# Reshaping a minibinder against a NADAR domain protein

The target is a NADAR domain-containing protein from Micromonosporaceae.

Target sequence: MTIYFYGADEVPYGCFSNFSSHGFDLDGHWWPTSEHYFQAQKFVGTRHADLIRRTASPVRAAELGRGRALPLRRDWERVKDDVMRRAVAAKFAAHADIRAILLDTGNAEIVEDTGTDH

Starting binder: QSERERRNLKLKAEIAGKILNFVKILQSKNLNPEEIFDEAHNTLMDVQDLAEEAMEEDEGSEEIIAILAEAIDDIMDTVDEFEELAEEQQQ

Predicted structure:
């Protein structure tokens, strides 16, 4: 069985979007969305990562994270999947309501229907 | 060589102009912390565009990367200063 979602504000599965407003604590900082965390980790240890963390929206975090002038962390391709897994785990650990939604999906595959995430 | 030095000086001057304009906006208005960060974001996007243009014939330049990193530090220092002032005004 495959569950689809289309955006962060969609009920009940919008919470699976990296853009959903389900913030969490991780690595000693508050993160407004998992998108903020994912993009900031590309530049860990730099002021650019701090800028990404503090920006107002996940759209802006994604814009900052797609910049080409600054080098990515050297191990990005090796760690990027683990980075996402840690963010998702922290997000769902912090929010009982979306955690319940996740548990209700069982073993279903969860897919965003936009073609822009993953 | 001297051509890269002129390019780097031009880039620094252009970036300084963007940061100066950012500071002038913050000094001229009573922005709340969210608005301050919006201006910082806009300024950084302009600065990144300048750095990317400079890299078109010198991709991966350590000098351009260092110039951009210093600009980011300056922008963030400015944000921290004005956010502190804005919070004090709300008390």
């Amino acid at each position: 069985m495959t569950i689809y979602f289309y955006g962060a504000d969609e009920v009940p599965y919008g919470c699976f979007s990296n853009f959903s407003s389900h913030g969490f604590d991780l690595d000693g900082h508050w993160w407004p969305t998992s998108e903020h965390y994912f993009q900031a980790q590309k530049f860990v240890g730099t002021r650019h990562a701090d800028l990404i963390r503090r920006t107002a929206s996940p759209v802006r975090a994604a814009e900052l994270g797609r910049g080409r002038a600054l080098p990515l962390r050297r191990d990005w391709e090796r760690v990027k999947d683990d980075v996402m897994r840690r963010a998702v785990a922290a997000k769902f650990a912090a929010h009982a309501d979306i955690r319940a939604i996740l548990l209700d999906t069982g073993n279903a595959e969860i897919v965003e229907d936009t073609g822009t995430d993953h | 060589q001297s051509e890269r030095e002129r390019r780097n000086l031009k880039l620094k001057a252009e970036i300084a102009g963007k940061i100066l304009n950012f500071v002038k906006i913050l000094q001229s208005k009573n922005l709340n912390p969210e608005e301050i960060f919006d201006e910082a974001h806009n300024t950084l996007m302009d600065v990144q565009d300048l750095a990317e243009e400079a890299m078109e014939e010198d991709e991966g330049s350590e000098e351009i990367i260092a110039i951009l990193a210093e600009a980011i530090d300056d922008i963030m220092d400015t944000v921290d200063e004005f956010e502190e002032l804005a919070e004090e005004q709300q008390q």

All structures and binding outcomes here are computed predictions, not measurements.

## The binder's second and third helices

If the F37D/Q48L/M55K variant were made, would it be expected to lose grip on the target? No, its predicted grip stays about the same. The starting design cannot be placed reliably on the target. In the variant, Lys55 on helix 2 hydrogen-bonds to the target backbone at Arg68 and Ala69, while Asp37 and Leu48 only graze the surface. The start remains the parent, the best design so far, on which each round builds.

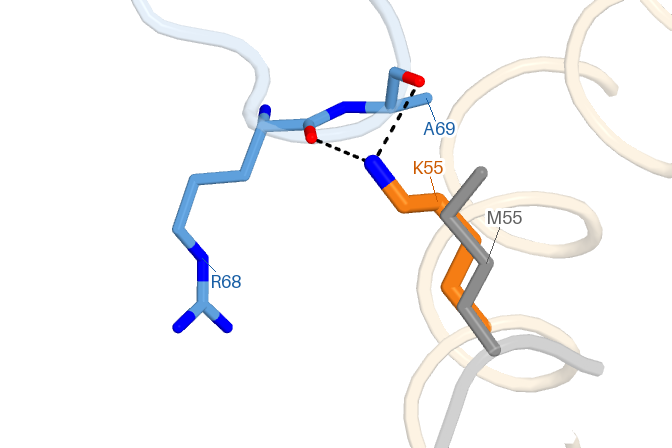
M55K near target Arg68 and Ala69, with the old side chain gray, the new one orange and target residues blue. The close-ups each come from a single predicted structure, whose polar contacts are dashed; some don't hold up in repeat predictions, and the text doesn't count them.

Does I65H/L68F sacrifice predicted binding strength? No, it improves. Where there was no dependable placement, His65 on helix 3 now rests on target Ala69, Leu70 and Pro71, and Phe68 on Ala69 and Leu70. Broad rings plausibly suit this nonpolar stretch of loop, though neither is tested alone. Both changes carry forward.

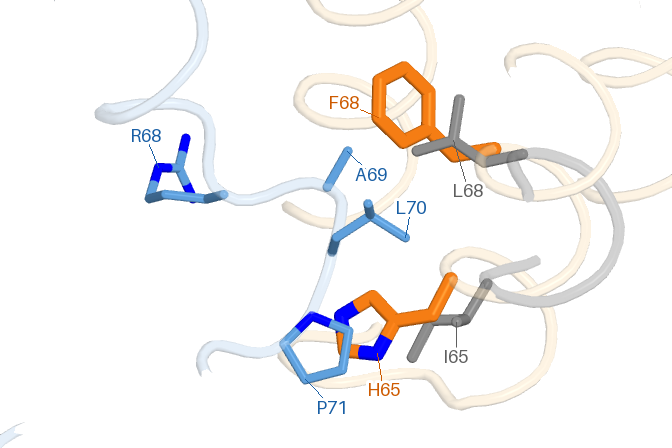
I65H/L68F beside the target loop from Arg68 to Pro71.

Is I72Y/M76L likely to harm binding? No, it is likely neutral. On helix 3, Ile72 packs against target Arg47, His48 and Leu70; tyrosine trades Arg47 for Leu51 and adds hydrogen bonding to His48. Leu76 meets target Arg47 where methionine met Leu51, and the binder's Leu44 loses its packing. Gains and losses may cancel, and the parent stands.

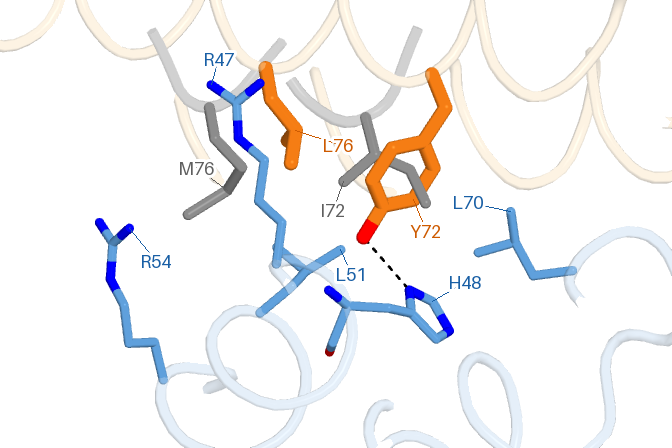
I72Y/M76L with target Arg47, His48, Leu51, Arg54 and Leu70.

## The arginine-lined rim

True or false: relative to the parent, D38P/E52A/D77M is predicted to favor binding. False; it is predicted to disfavor it. The parent's Asp38, Glu52 and Asp77 form salt bridges with target Arg60, Arg68 and Arg47, respectively, and the variant has no trustworthy placement. Losing those acids is a plausible cause, although proline could also distort helix 2.

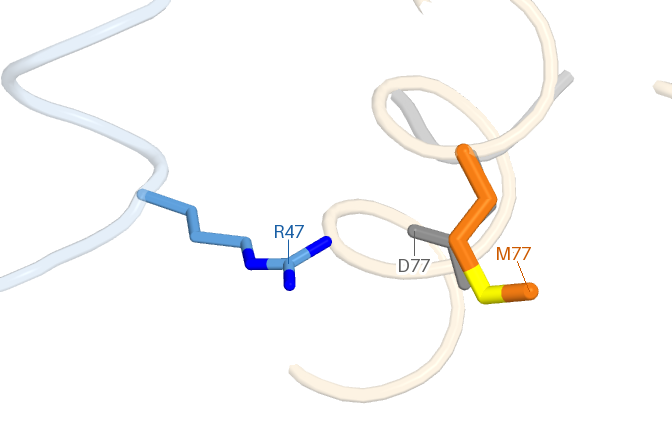
D77M beside target Arg47.

Would an E52S/D77N variant lose its modelled grip? Yes, its grip loosens, and its position again becomes uncertain. Serine is too short to copy the way Glu52 lies along target Arg68 and reaches its backbone. Asparagine keeps the shape of Asp77 but lacks the charge that pairs with target Arg47. Polarity alone seems insufficient at one or both sites.

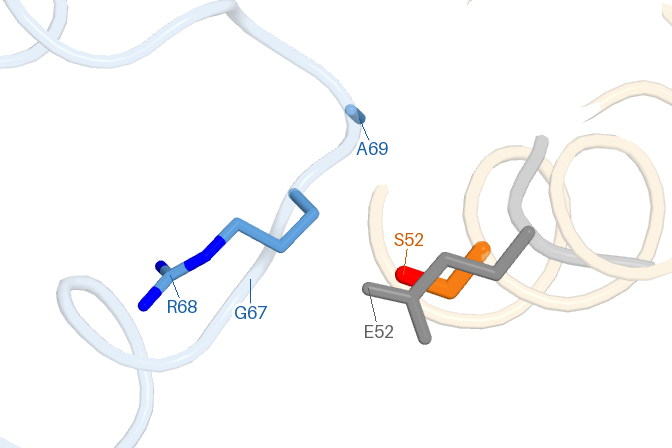
E52S near target Gly67, Arg68 and Ala69.

Does F37M/H41Y give up computed binding strength? No, strength improves. On helix 2, Phe37 covers target Leu51, Arg54 and Thr55, whereas methionine settles against Arg54. Tyr41 repeats what histidine did, packing on target Arg60 and Leu64 and hydrogen-bonding to Glu63. The binder's Met76 picks up target Arg47, but other contacts fade, so the gain has no obvious explanation. This variant becomes the parent.

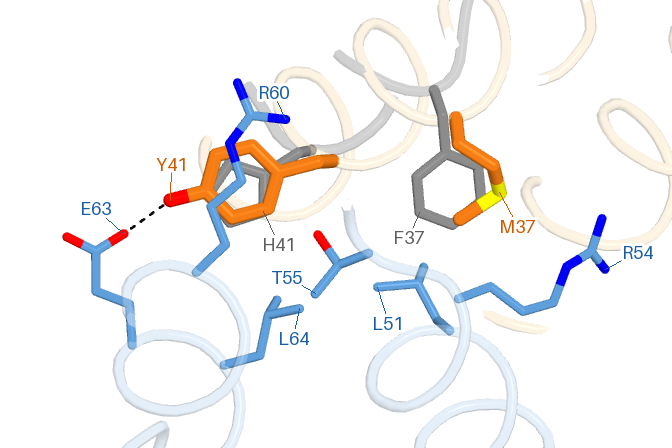
F37M/H41Y with target Leu51, Arg54, Thr55, Arg60, Glu63 and Leu64.

## The middle of the interface and its borders

Is Q48L expected to hurt binding? Yes, it is likely harmful. The binder's Gln48, on helix 2, only brushes target Glu63, Leu64, Gly67 and Ala69. Leucine packs more closely on Gly67 and Ala69, but cannot hydrogen-bond to the nearby acid or backbone, which may make it a poor fit. The change is dropped.

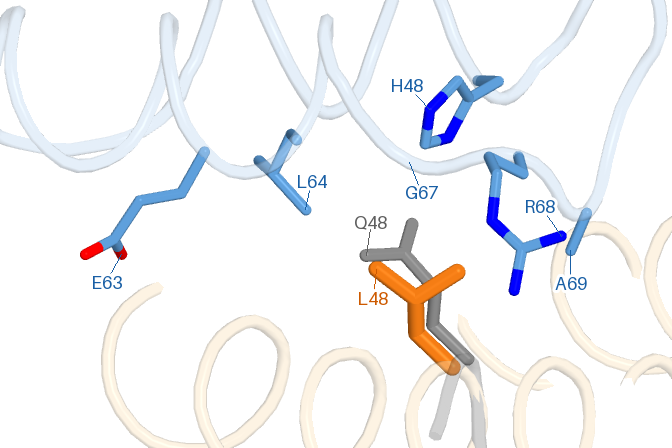
Q48L near target Glu63, Leu64, Gly67 and Ala69.

True or false: Q48H/F68Y/E83W should bind better than the parent. False; predicted binding is weaker. The binder's new His48 leans on target Gly67, and Tyr68 keeps phenylalanine's contacts with Ala69 and Leu70. On helix 3, Trp83 replaces a salt bridge to target Arg54 with simple packing, while the binder's Glu52 loses its hydrogen bond to the Arg68 backbone. These polar losses may explain the setback.

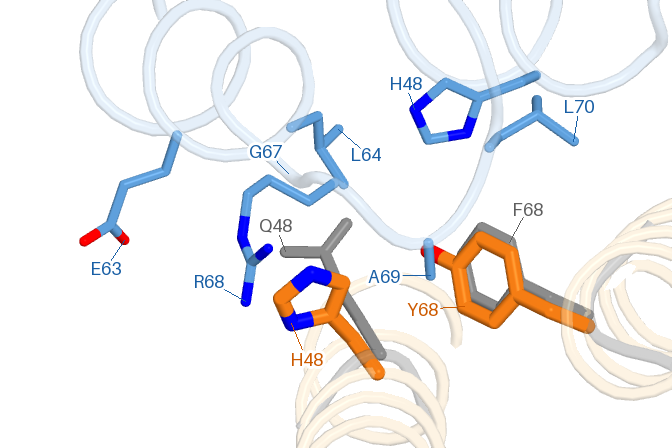
Q48H/F68Y with target Glu63, Leu64, Gly67, Ala69 and Leu70.

If E52W/H65Y/D73Q were made, would its grip be expected to slip? Yes, the predicted grip loosens. Trp52 still lies against target Arg68 but lacks glutamate's charge and its backbone hydrogen bond. Tyr65 adds target Leu70 to histidine's contacts, and position 73 stays at the fringe of Arg47. Suspicion falls on position 52, as in earlier rounds, without singling it out.

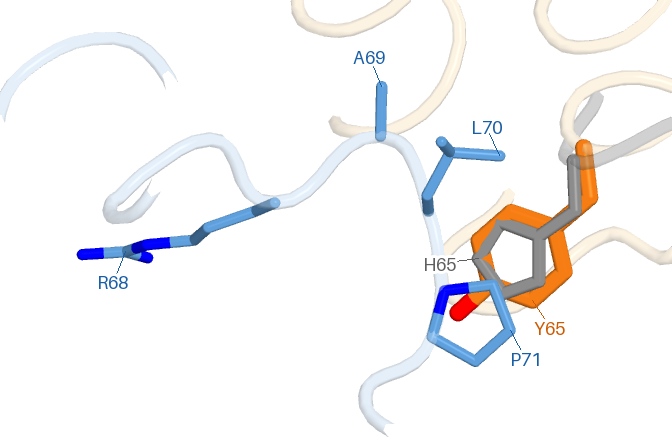
H65Y against the target loop from Arg68 to Pro71.

Does I72L/D77Y cost binding strength in the prediction? Yes, strength is sacrificed. Leu72 meets target Arg47 and His48 just as isoleucine does, but Tyr77 hardly reaches Arg47, where aspartate made a salt bridge. The binder's Leu44 and Met76 also shed some packing. The missing charge pair is the simplest explanation.

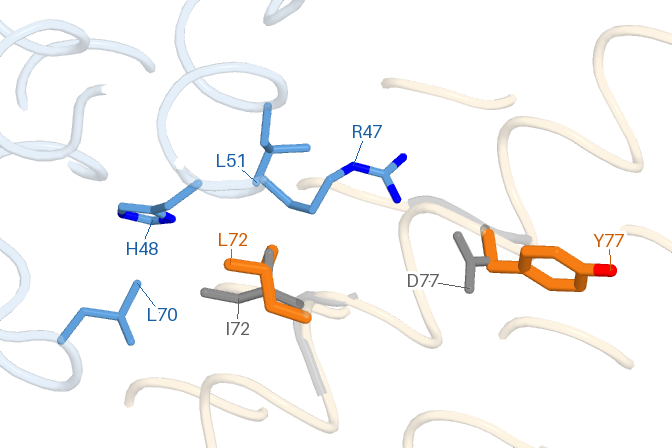
I72L/D77Y with target Arg47, His48, Leu51 and Leu70.

Is L44Y/I72Y/E83Y likely to damage binding? Yes, and the predicted loss is large. Leu44, on helix 2, nestles against target Leu51 and Leu64; tyrosine keeps both, reaches His48 and hydrogen-bonds to the Leu64 backbone. Tyr72 shifts from target Arg47 and His48 to Ala69 and Leu70, and Tyr83 forfeits the Arg54 salt bridge. The binder's Glu52 and Phe68 lose contacts too, suggesting that the added bulk unsettles the fit.

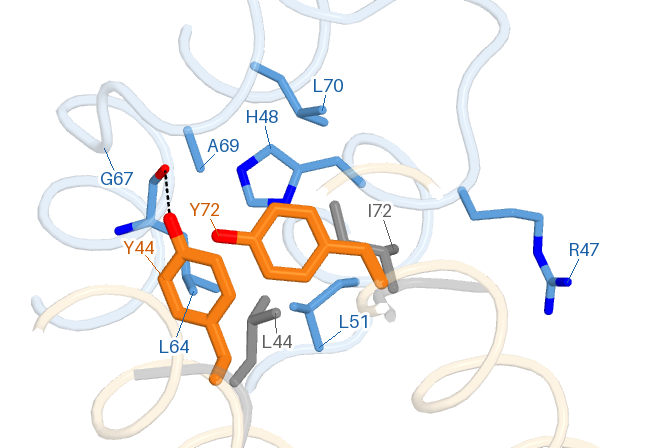
L44Y/I72Y among target Arg47, His48, Leu51, Leu64, Ala69 and Leu70.

True or false: compared with the parent, Q48R favors binding in the model. True. Where glutamine made only glancing contact, the binder's Arg48 forms a salt bridge with target Glu63, hydrogen-bonds to its backbone and packs on Gly67. The binder's Tyr41 gives up its own bond to Glu63, while the Glu52 backbone gains one to target Arg68. Length and positive charge appear to supply what leucine and histidine could not. The change is kept.

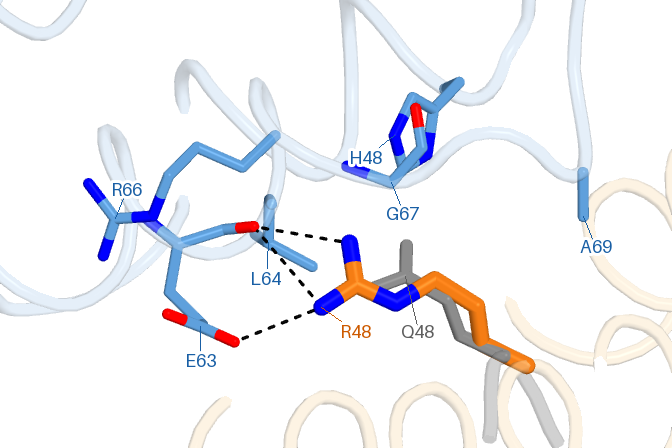
Q48R near target Glu63, Leu64, Arg66 and Gly67.

## The helix ends and the face toward Arg47 and Arg54

Would M37A/E56I be expected to loosen the binder's hold? Yes, the predicted hold weakens. Ala37 is too small to reproduce methionine's packing on target Arg54. At the far end of helix 2, Ile56 loses glutamate's faint contact with target Arg68, and neighboring Met55 slips off Ala69. Thinner coverage at either end could be responsible.

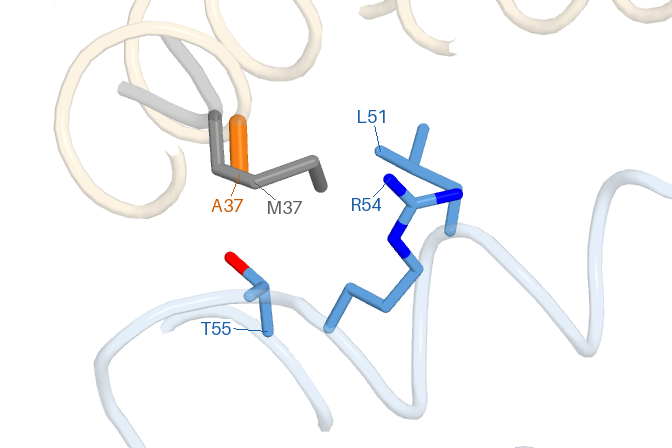
M37A near target Leu51, Arg54 and Thr55.

Does E34F/E52R sacrifice modelled binding strength? Yes, by a wide margin, and the binder can no longer be placed with confidence. Glu34, early in helix 2, has no lasting target contact, whereas Glu52 packs and hydrogen-bonds with target Arg68. Putting a positive charge beside that arginine is the likelier problem.

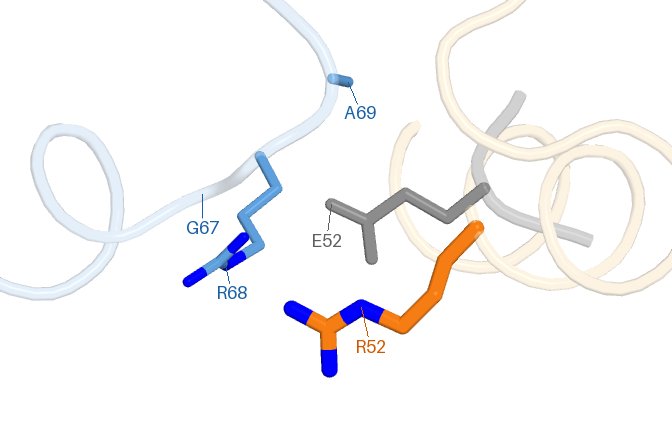
E52R near target Gly67, Arg68 and Ala69.

Is Y41R/M76A/E83D likely to be harmful? Yes, predicted binding falls sharply, with no reliable binding arrangement. In the parent, Tyr41 covers target Arg60 and Leu64, Met76 spans Arg47, Leu51 and Arg54, and Glu83 pairs with Arg54. The changes could introduce repulsion, open a gap and shorten an acid's reach, respectively; their shares cannot be separated.

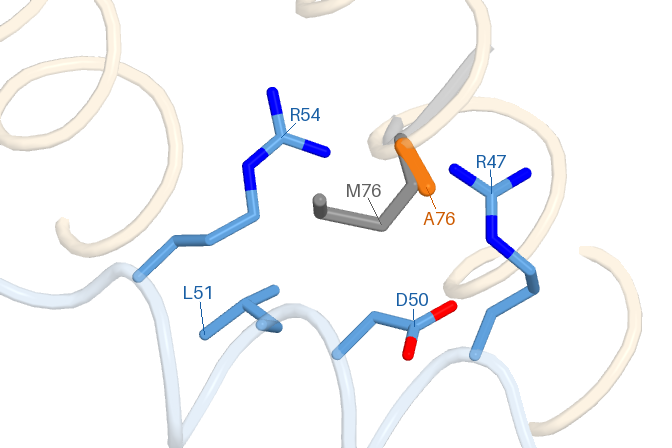
M76A, with the variant overlaid on the parent's pose, near target Arg47, Asp50, Leu51 and Arg54.

True or false: E34V/A69K/I72D is predicted to bind better than the parent. True. Val34, like glutamate, stays clear of the target. Lys69, on helix 3, packs against target Leu70, which alanine scarcely reached. Asp72 leaves target Arg47 but hydrogen-bonds to His48. The binder's Leu44 and Phe68 also gain contact with that histidine, and its Arg48 bonds to the target's Leu64 backbone. Tyr72 bonded to His48 earlier without a net gain, so the broader resettling may matter. All three changes carry forward.

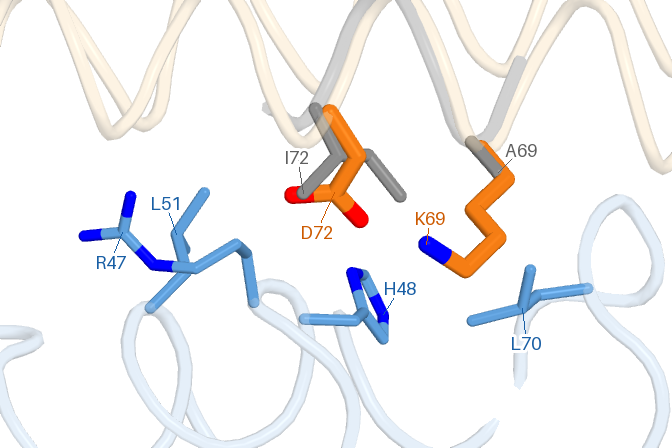
A69K/I72D with target Arg47, His48, Leu51 and Leu70.

If D73E/D80E/E83A were made, should it lose grip? Yes, its computed grip loosens. The lengthened acids on helix 3 keep their roles: Glu73 packs on target Arg47, and Glu80 bridges Arg47 and Arg54. Ala83, however, gives up the salt bridge to Arg54, and the binder's Leu44 and Met76 lose some packing. The lost bridge is a reasonable suspect, since every variant replacing Glu83 fares worse.

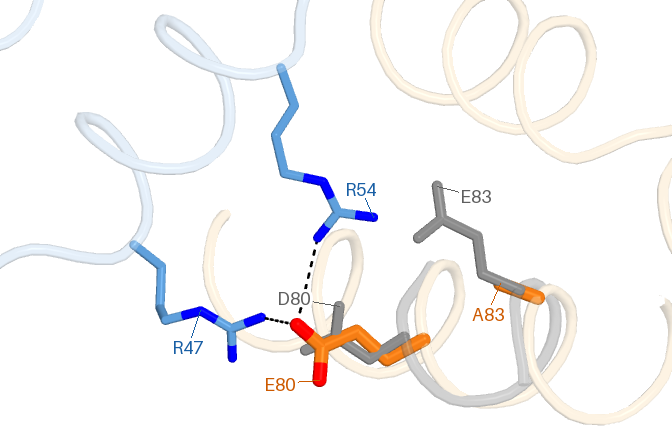
D80E/E83A beside target Arg47 and Arg54.

Does D38G/M55L come at the expense of predicted strength? Yes, a great deal is lost. Gly38 removes the salt bridge to target Arg60 and may make helix 2 less stable. Met55 lies on target Arg68, but leucine meets Leu103, outside the parent's site, suggesting that the binder has shifted. The parent is retained.

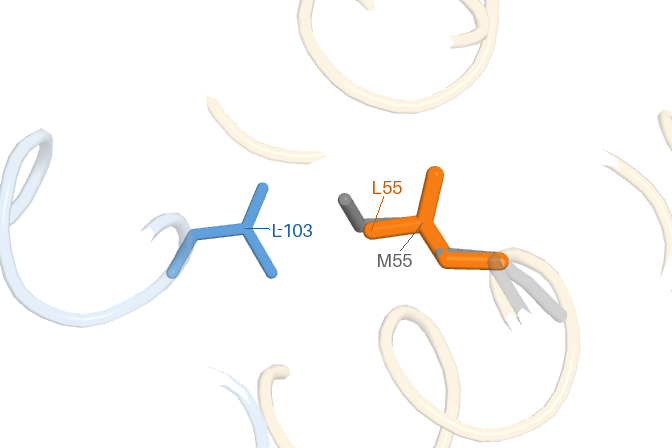
M55L near target Leu103, with the parent overlaid on the variant's pose.

## What the target asks of a binder

The best design combines I65H/L68F, F37M/H41Y, Q48R and E34V/A69K/I72D. It has a confidently modelled interface and is predicted to bind far better than the start.

Final binder: QSERERRNLKLKAEIAGKILNFVKILQSKNLNPVEIMDEAYNTLMDVRDLAEEAMEEDEGSEEIHAIFKEADDDIMDTVDEFEELAEEQQQ

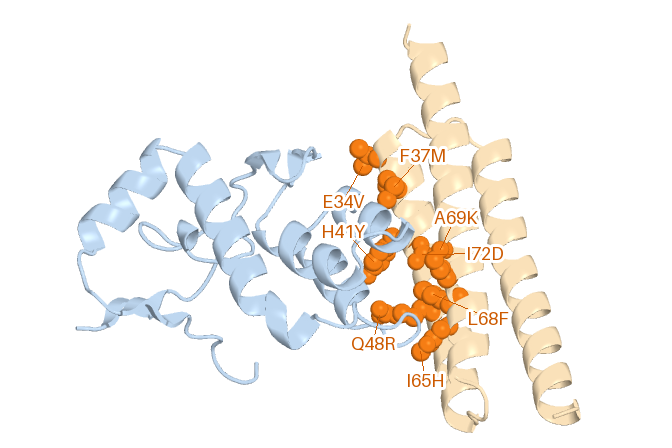
The final complex, with the target pale blue, the binder pale orange and side chains that differ from the start as orange spheres.

The predictions favor a packed center on helices 2 and 3. The binder's Met37, Tyr41, Leu44 and Met76 cover target Leu51, Leu64 and nearby arginines, while the rings of His65 and Phe68, joined by Lys69, lie along the target's Ala69–Pro71 loop.

Around this center, they favor acids facing the target's arginines: Asp38 for Arg60, Glu52 for Arg68, and Asp77, Asp80 and Glu83 for Arg47 and Arg54. The binder's Asp72 offers a hydrogen bond to target His48. Binder position 48 calls for a long, positive side chain that reaches target Glu63, and its arginine is the only gain traced to a single change.

The predictions argue against removing the acids at binder positions 38, 52, 77 and 83, placing positive charge at 41 or 52, shrinking 37 or 76 to alanine, and crowding the center with tyrosines, though these lessons come from combined changes. Leucine at 48, tested alone, shows that closer packing need not improve predicted binding.